Tuning a minibinder against a Shewanella S24 family peptidase

The starting design is a 74-residue minibinder that lays its first strand alongside a strand of its target, an S24 family peptidase from Shewanella. Its second strand and its helix add contacts around that seam.

The target sequence: MKLSPMPISCGIGGFESAAKEYAQKDLSLDEFLVIHPSTTFLTLIDGNDMVNIGIHNHDIAIVDRDITARHRDVVIINLNGDISCKILDAERRLLLSGSNDNKPIPINESDEFVIIGVVTSSIRCFKPLTLPSKVDIGPVDTSNHA

The starting binder: MSSGSRAILIFFDEDGNALFYAQNSSGKAVRMEVRADGRARVEIEDNGRVRVIEMEVPIERALDVTREIWRRLQ

Backbone model:
């Protein structure tokens, strides 16, 4: 009886009261996460080469093409036809993986190397991600408008 | 290409159409254009051979479909 010092509060000033106060505010993640909407795109990460920096298989990376890549940025690159996610070592001209199996990949003068964009954030979805469909956007098409 | 984090690029336009794209240095690529009405055009490249497939893919399923096509192409 004396070992329950933590009451569960449902009263004024608890989480429920704060949630009601802010419940009607529209939140757009685009305004929070997307710096340059016209140059930002998404990528699906395929593999676990970046797990040590918190990017896992099936994560979504938010990528901006209008950011100049700098040393230690996370980047989406094309190296000799391979599109992948790497860490840029601009000082040593290496591409680093974020895993314990990490062997640096040198960027040689003969390589075809393009930085597609800089990863600004990543999203890990614990529920299956379903892309939006016509429920929110399109009118009900009753007349074969297509 | 069993190691490394590969990336499938995902683009949307203002009309709700989507583009999914992946490629590697082994001569494999997938380009999937999905319209908001669910019609999709898929181009699959395998060592210089290009297949074009027209199919119906609801946009909410397009990510899974692209990922499966890409996986099987490997």
């Amino acid at each position: 009886m004396k070992l329950s010092p933590m009451p569960i509060s449902c009263g004024i000033g608890g989480f429920e009261s704060a949630a009601k106060e802010y419940a009607q505010k529209d939140l757009s993640l685009d305004e929070f996460l997307v710096i340059h909407p016209s140059t930002t795109f998404l990528t699906l990460i395929d593999g676990n080469d970046m797990v040590n920096i918190g990017i896992h298989n099936h994560d979504i990376a938010i990528v901006d093409r209008d950011i100049t890549a700098r040393h230690r940025d996370v980047v989406i690159i094309n190296l000799n036809g391979d599109i992948s996610c790497k860490i840029l070592d601009a000082e040593r001209r290496l591409l680093l993986s974020g895993s314990n199996d990490n062997k640096p990949i040198p960027i040689n003068e003969s390589d075809e190397f393009v930085i597609i964009g800089v990863v600004t954030s990543s999203i890990r979805c614990f529920k299956p991600l379903t892309l939006p469909s016509k429920v929110d956007i399109g009118p009900v098409d009753t007349s074969n408008h297509a | 290409m069993s190691s490394g984090s590969r990336a499938i690029l995902i683009f949307f336009d203002e009309d709700g159409n989507a583009l999914f794209y992946a490629q590697n240095s082994s001569g494999k690529a997938v380009r999937m254009e999905v319209r908001a009405d669910g019609r999709a055009r898929v181009e699959i490249e395998d060592n210089g051979r290009v297949r074009v497939i027209e199919m119906e893919v609801p946009i909410e399923r397009a990510l899974d479909v692209t990922r499966e096509i890409w996986r099987r192409l490997q």

Binder residues R6, I8 and I10 make backbone hydrogen bonds with target residues D46, L44 and L42. The binder's second strand meets target G81 and I83, while binder F12 and F20 rest against L131 in a target loop. All structures and outcomes here are a prediction model's view of the interface, not laboratory measurements. Mutations are always in the binder.

What does I59→R, in the helix, do? It scores above the starting design and becomes the running best. The isoleucine rests against target S133, whereas the arginine lies against target L131 and hydrogen bonds to the backbone of L131 and P132. A long side chain with hydrogen bond donors plausibly suits the exposed backbone of this loop.

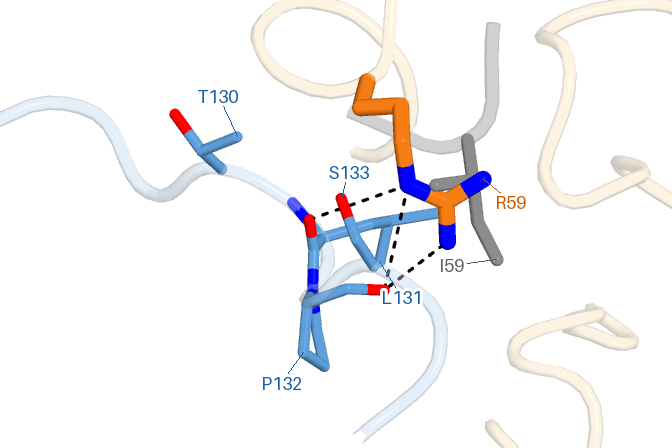
I59→R beside target T130, L131, P132 and S133, with the old side chain gray, the new one orange and the target's residues blue. Here and below, any dashes link polar atoms that lie close in one sampled model; the text counts only contacts that most of the models share.

How does L9→F fare in the first strand? It is a predicted loss, so leucine stays. Leucine touches target F41 and I83, and the ring also reaches T43, I76 and I116. However, binder Y21 loses its contact with target I83, and binder Q23 its backbone bond to the same residue. The extra bulk may unsettle its neighbors.

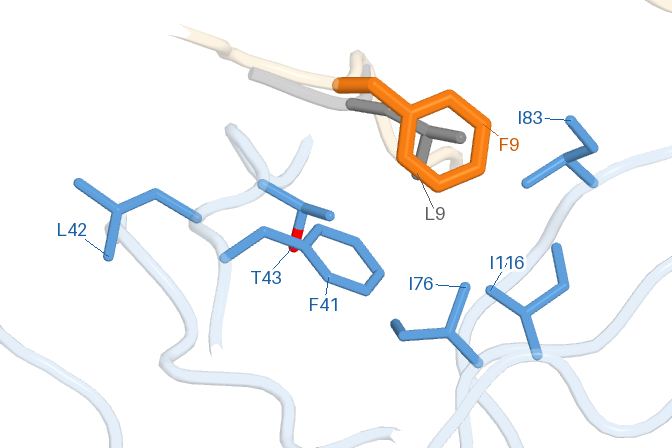
L9→F among target F41, T43, I76, I83 and I116.

What about I8→M in the first strand together with R67→D in the helix? The pair scores below the running best and is dropped. Methionine keeps the backbone bond to target L44 but no longer packs against it. Aspartate still touches L44 but gives up the arginine's packing and hydrogen bond with target H58. Either mutation could be responsible.

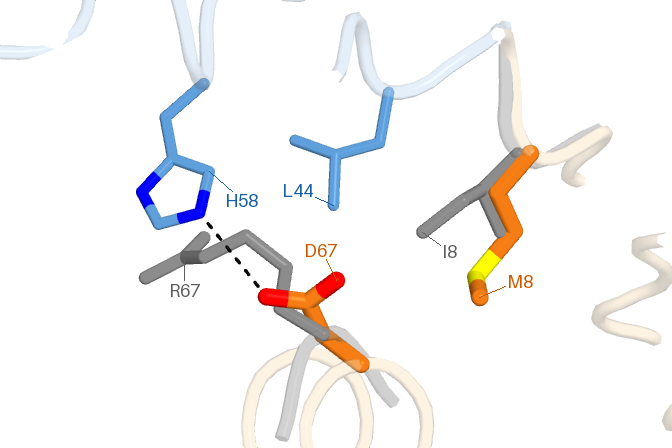
I8→M and R67→D with target L44 and H58.

And R67→F alone? This is a predicted gain, and it is carried forward. Phenylalanine cannot make the arginine's hydrogen bond to target H58, but it still lies against L44 and H58 and extends to target D46. Binder D64 now bonds to H58 instead. This patch seems to suit a broad, flat side chain, with no need for a positive charge.

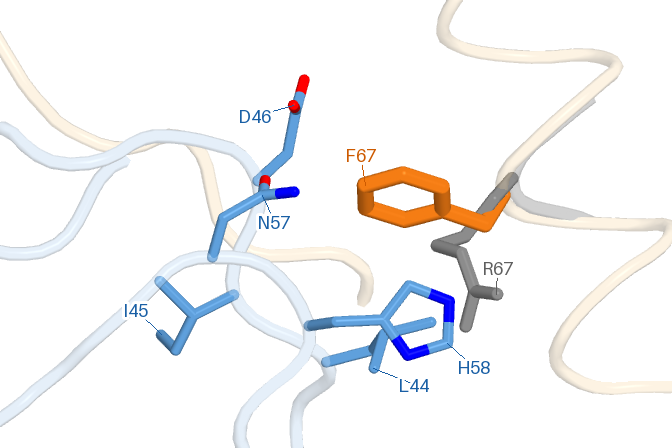
R67→F with target L44, D46 and H58.

What follows from W70→F, further along the helix? The design scores far below the running best, and tryptophan stays. Tryptophan both leans on target D46 and hydrogen bonds to it, while phenylalanine, smaller and without a ring NH, finds no lasting contact. The salt bridge from binder R71 to D46 also disappears. Losing this hold on the aspartate is the likely cost.

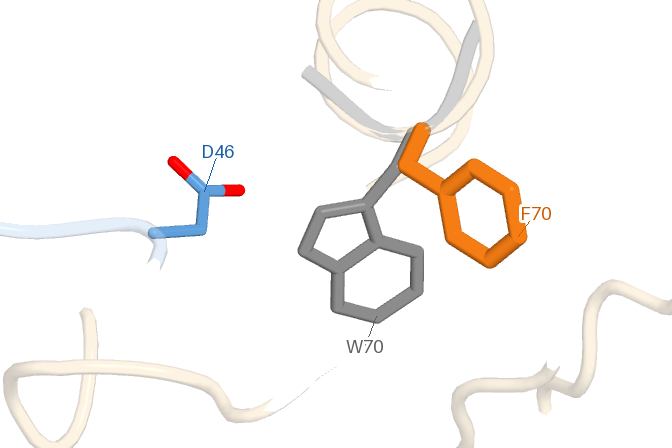
W70→F beside target D46.

How does L9→F do now that the binder carries F67? It is again a predicted loss and is set aside. The ring adds target T43, I76 and I116 as before, along with F41, but binder Y21 again leaves target I83, and this time binder A7 loses its backbone bond there. Touching more of the target apparently does not make up for disturbing the fit around I83.

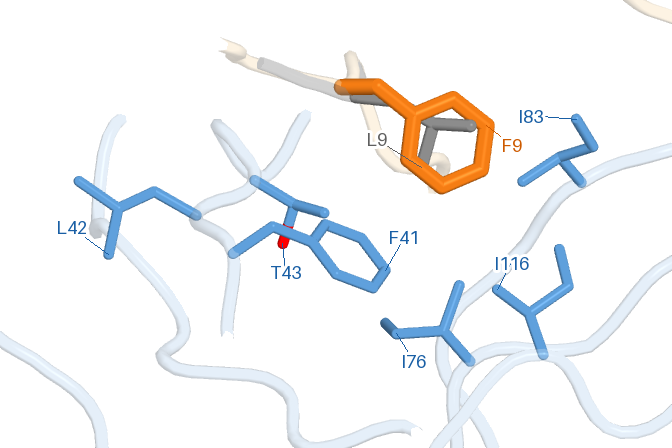
L9→F with target F41, T43, I76, I83 and I116.

What happens with R6→K in the first strand and R71→K in the helix? Together they score above the running best, and both are kept. Like the arginines, binder K6 forms a salt bridge with target D82 and binder K71 with target D46. Elsewhere, binder S5 gains a hydrogen bond to the backbone of target N48, and binder L9 regains target F41. The lysines' own contacts do not explain the gain, and this trial cannot separate their effects.

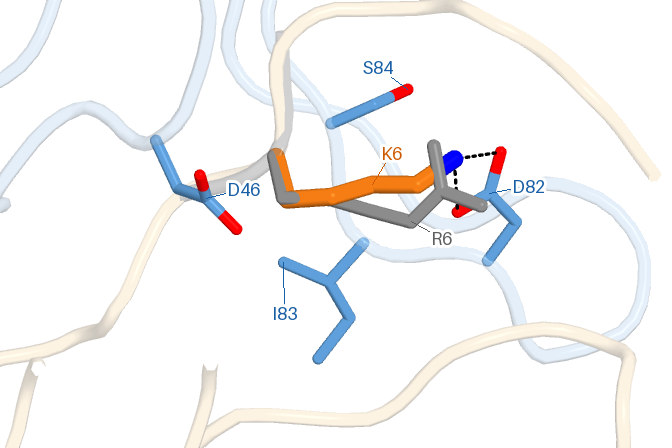
R6→K with target D46, D82, I83 and S84.

Where does K71→H land? Below the running best, so lysine remains. Histidine still touches target D46, but a hydrogen bond replaces the salt bridge, and binder W70 stops packing against that aspartate. Histidine is shorter and mostly uncharged at neutral pH, which suggests that reach or positive charge matters here.

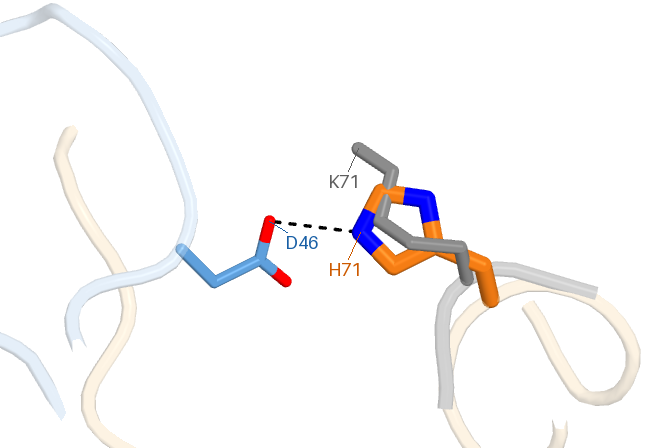
K71→H beside target D46.

What comes of pairing K6→M in the first strand with A62→M in the helix? A large predicted loss, and neither is kept. Binder M6 retains its backbone bond to target D46 but cannot form the salt bridge with target D82. Binder M62 touches target L131 as alanine does, yet binder V34 loses its contact with L131, and binder R59 its backbone bond. Lost charge, crowding or both could be at work.

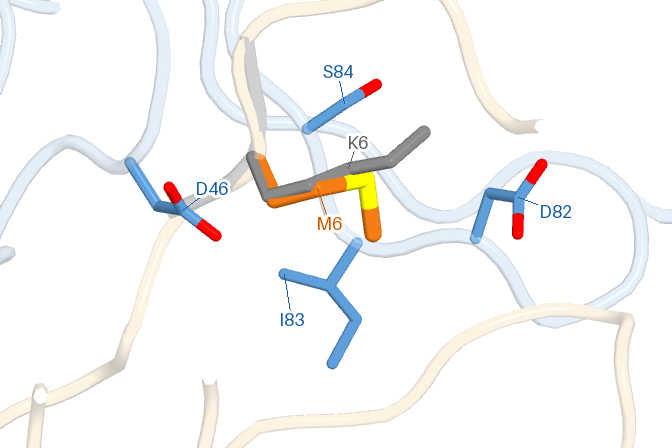
K6→M with target D46, D82, I83 and S84.

How does the second strand take Q23→Y? The variant scores far below the running best and is discarded. Glutamine sits against target G81 and I83 and bonds to the backbone of each. Tyrosine still touches I83 but trades those bonds for a hydrogen bond to target N78. Binder G4 and S5 also lose hydrogen bonds to target D49 and G47, so the ring may shift this whole end of the interface.

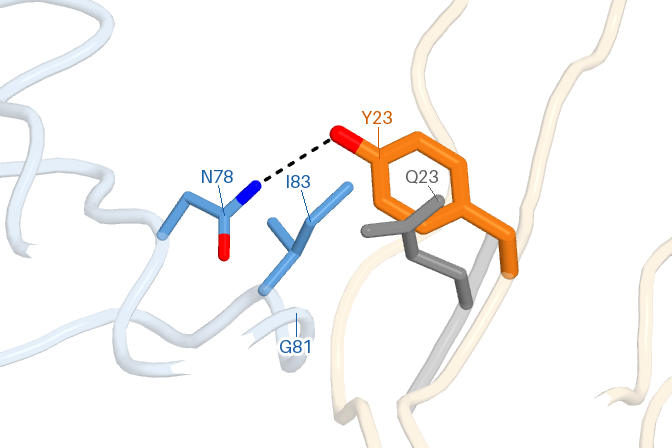
Q23→Y with target N78, G81 and I83.

What does L9→V do in the first strand? It brings a predicted loss, and leucine stays. The shorter valine keeps target F41 but no longer reaches target I83. Since phenylalanine also scores lower, this position appears to favor a side chain that spans the gap without overfilling it.

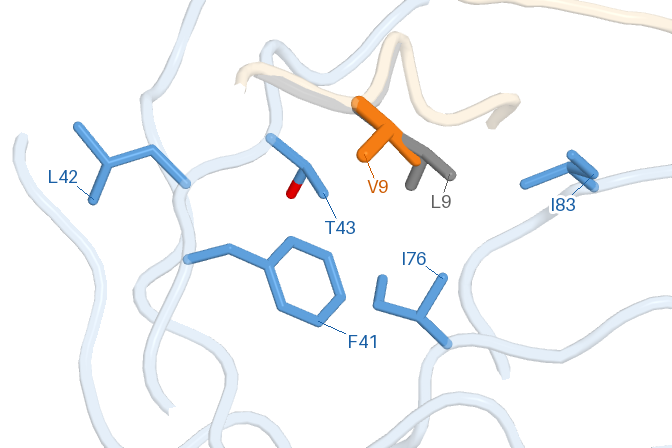
L9→V among target F41, T43, I76 and I83.

What if K71→R restores the original helix residue? The design scores about level with the running best, which keeps its lysine. Both side chains lie against target D46 and form a salt bridge with it, so either long, positive residue seems to serve. This also points to R6→K as the likelier source of the earlier paired gain.

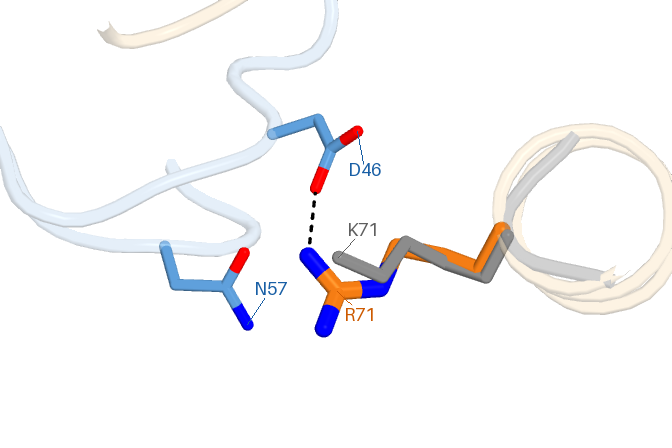
K71→R with target D46 and N57.

How does L63→F fare in the helix? The prediction is essentially unchanged, and leucine is retained. Leucine contacts target L129 and L131, and phenylalanine keeps both while adding target I60. There appears to be room for a larger hydrophobic group, but no clear reward for filling it.

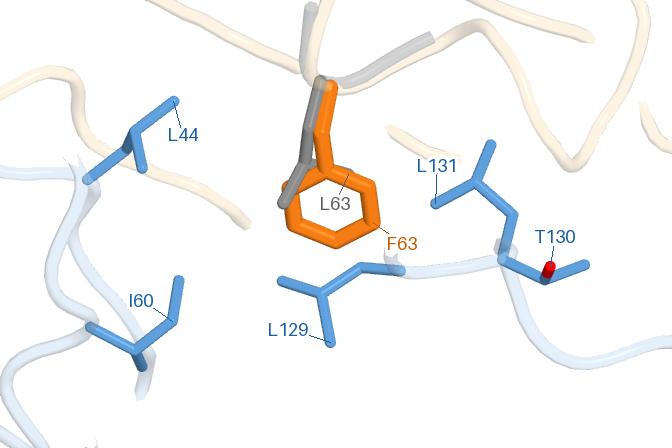
L63→F with target L44, I60, L129 and L131.

What about F12→I in the first strand combined with L63→N in the helix? The predicted loss is large, and both are dropped. Isoleucine keeps target P132 but loses the phenylalanine's contact with target L131. Asparagine only grazes target L44, I60, L129 and L131, a hydrophobic group poorly matched to a polar amide. Both mutations thin the packing around L131, so neither can be singled out.

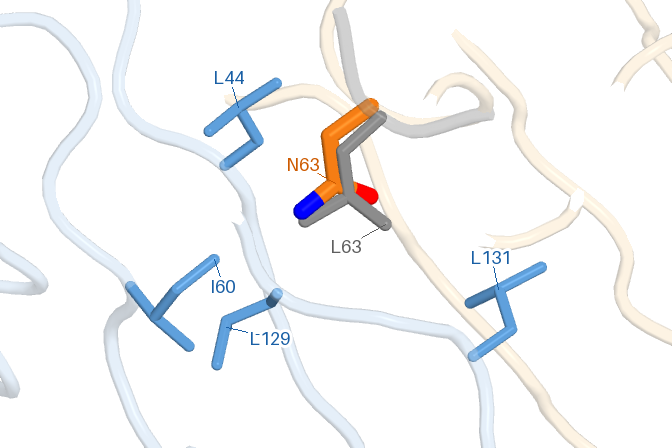
L63→N with target L44, I60, L129 and L131.

Where does R59→L leave the design? Far below the running best, so arginine stays. Leucine touches target L131 and S133, but the hydrogen bonds to the backbone of target L131 and P132 vanish, and binder V34 and A62 lose contact with L131. With both isoleucine and leucine scoring below arginine, hydrophobic contact alone seems a poor substitute for those bonds.

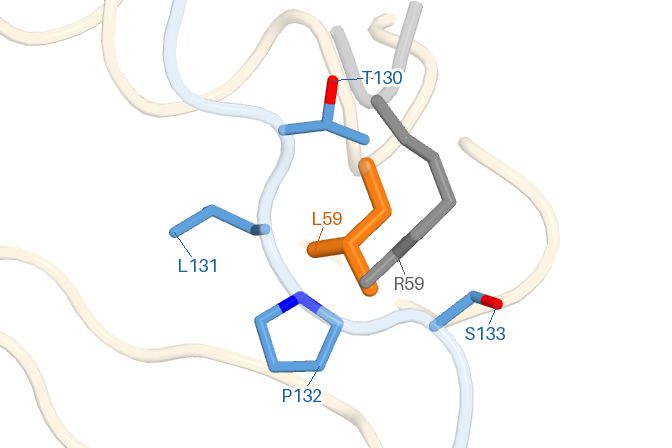
R59→L beside target T130, L131, P132 and S133.

What is the effect of E14→R, in a binder loop? It scores about the same as the running best and is not adopted. Glutamate only brushes target K134 and I137, and arginine is just as loosely placed by target K134 and V135. Reversing the charge probably matters little where contact is so faint.

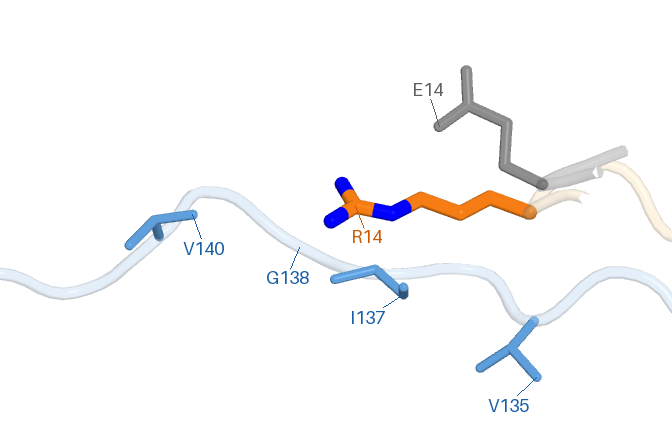
E14→R near target V135, I137, G138 and V140.

And A36→Y, in another binder loop? There is no clear predicted gain or loss, and alanine stays. Alanine has no consistent contact with the target, and tyrosine merely skims target S133. The position seems too peripheral for the ring to contribute.

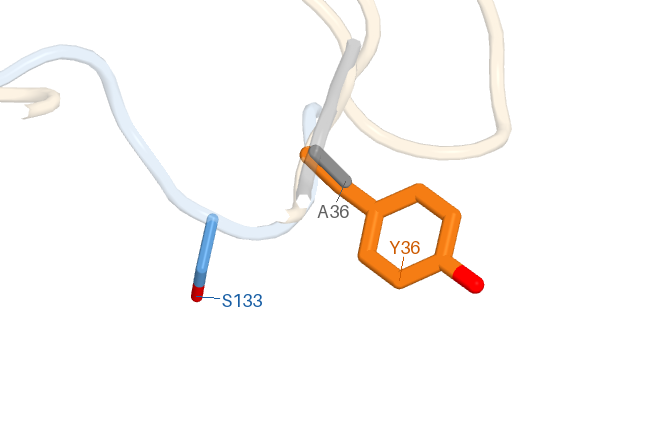
A36→Y near target S133.

The best design overall carries R6→K, I59→R, R67→F and R71→K. It scores far above the starting design, and its interface is predicted with confidence.

The final binder: MSSGSKAILIFFDEDGNALFYAQNSSGKAVRMEVRADGRARVEIEDNGRVRVIEMEVPRERALDVTFEIWKRLQ

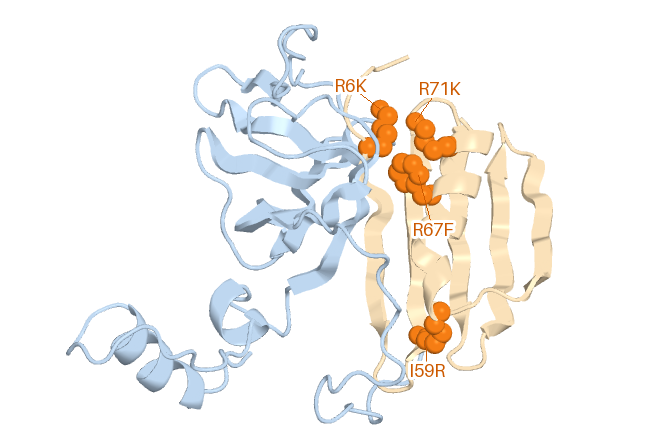
The whole final complex, with the target pale blue, the binder pale orange and the side chains that differ from the start as orange spheres.

For this target, the predictions favor a binder strand that pairs with target L42, L44 and D46 through the backbone of binder positions 6, 8 and 10. Beside it, target F41 and I83 suit a medium-sized leucine at binder position 9, and target G81 and I83 suit glutamine at position 23. Around target D46, the preferred binder residues are phenylalanine at 67, tryptophan at 70, and lysine or arginine at 71, with lysine at 6 reaching target D82. The target's L131 loop is best served by arginine at binder position 59, bonding to its backbone, and by hydrophobic packing from binder F12, F20, V34, A62 and a leucine or phenylalanine at 63.

The predictions argue against phenylalanine or valine at binder position 9, tyrosine at 23, leucine or isoleucine at 59, phenylalanine at 70 and histidine at 71. They also disfavor I8→M with R67→D, K6→M with A62→M, and F12→I with L63→N, though only as pairs. More broadly, they favor preserving the hydrogen bonds and salt bridges around target D46, I83 and L131 over simply adding bulk.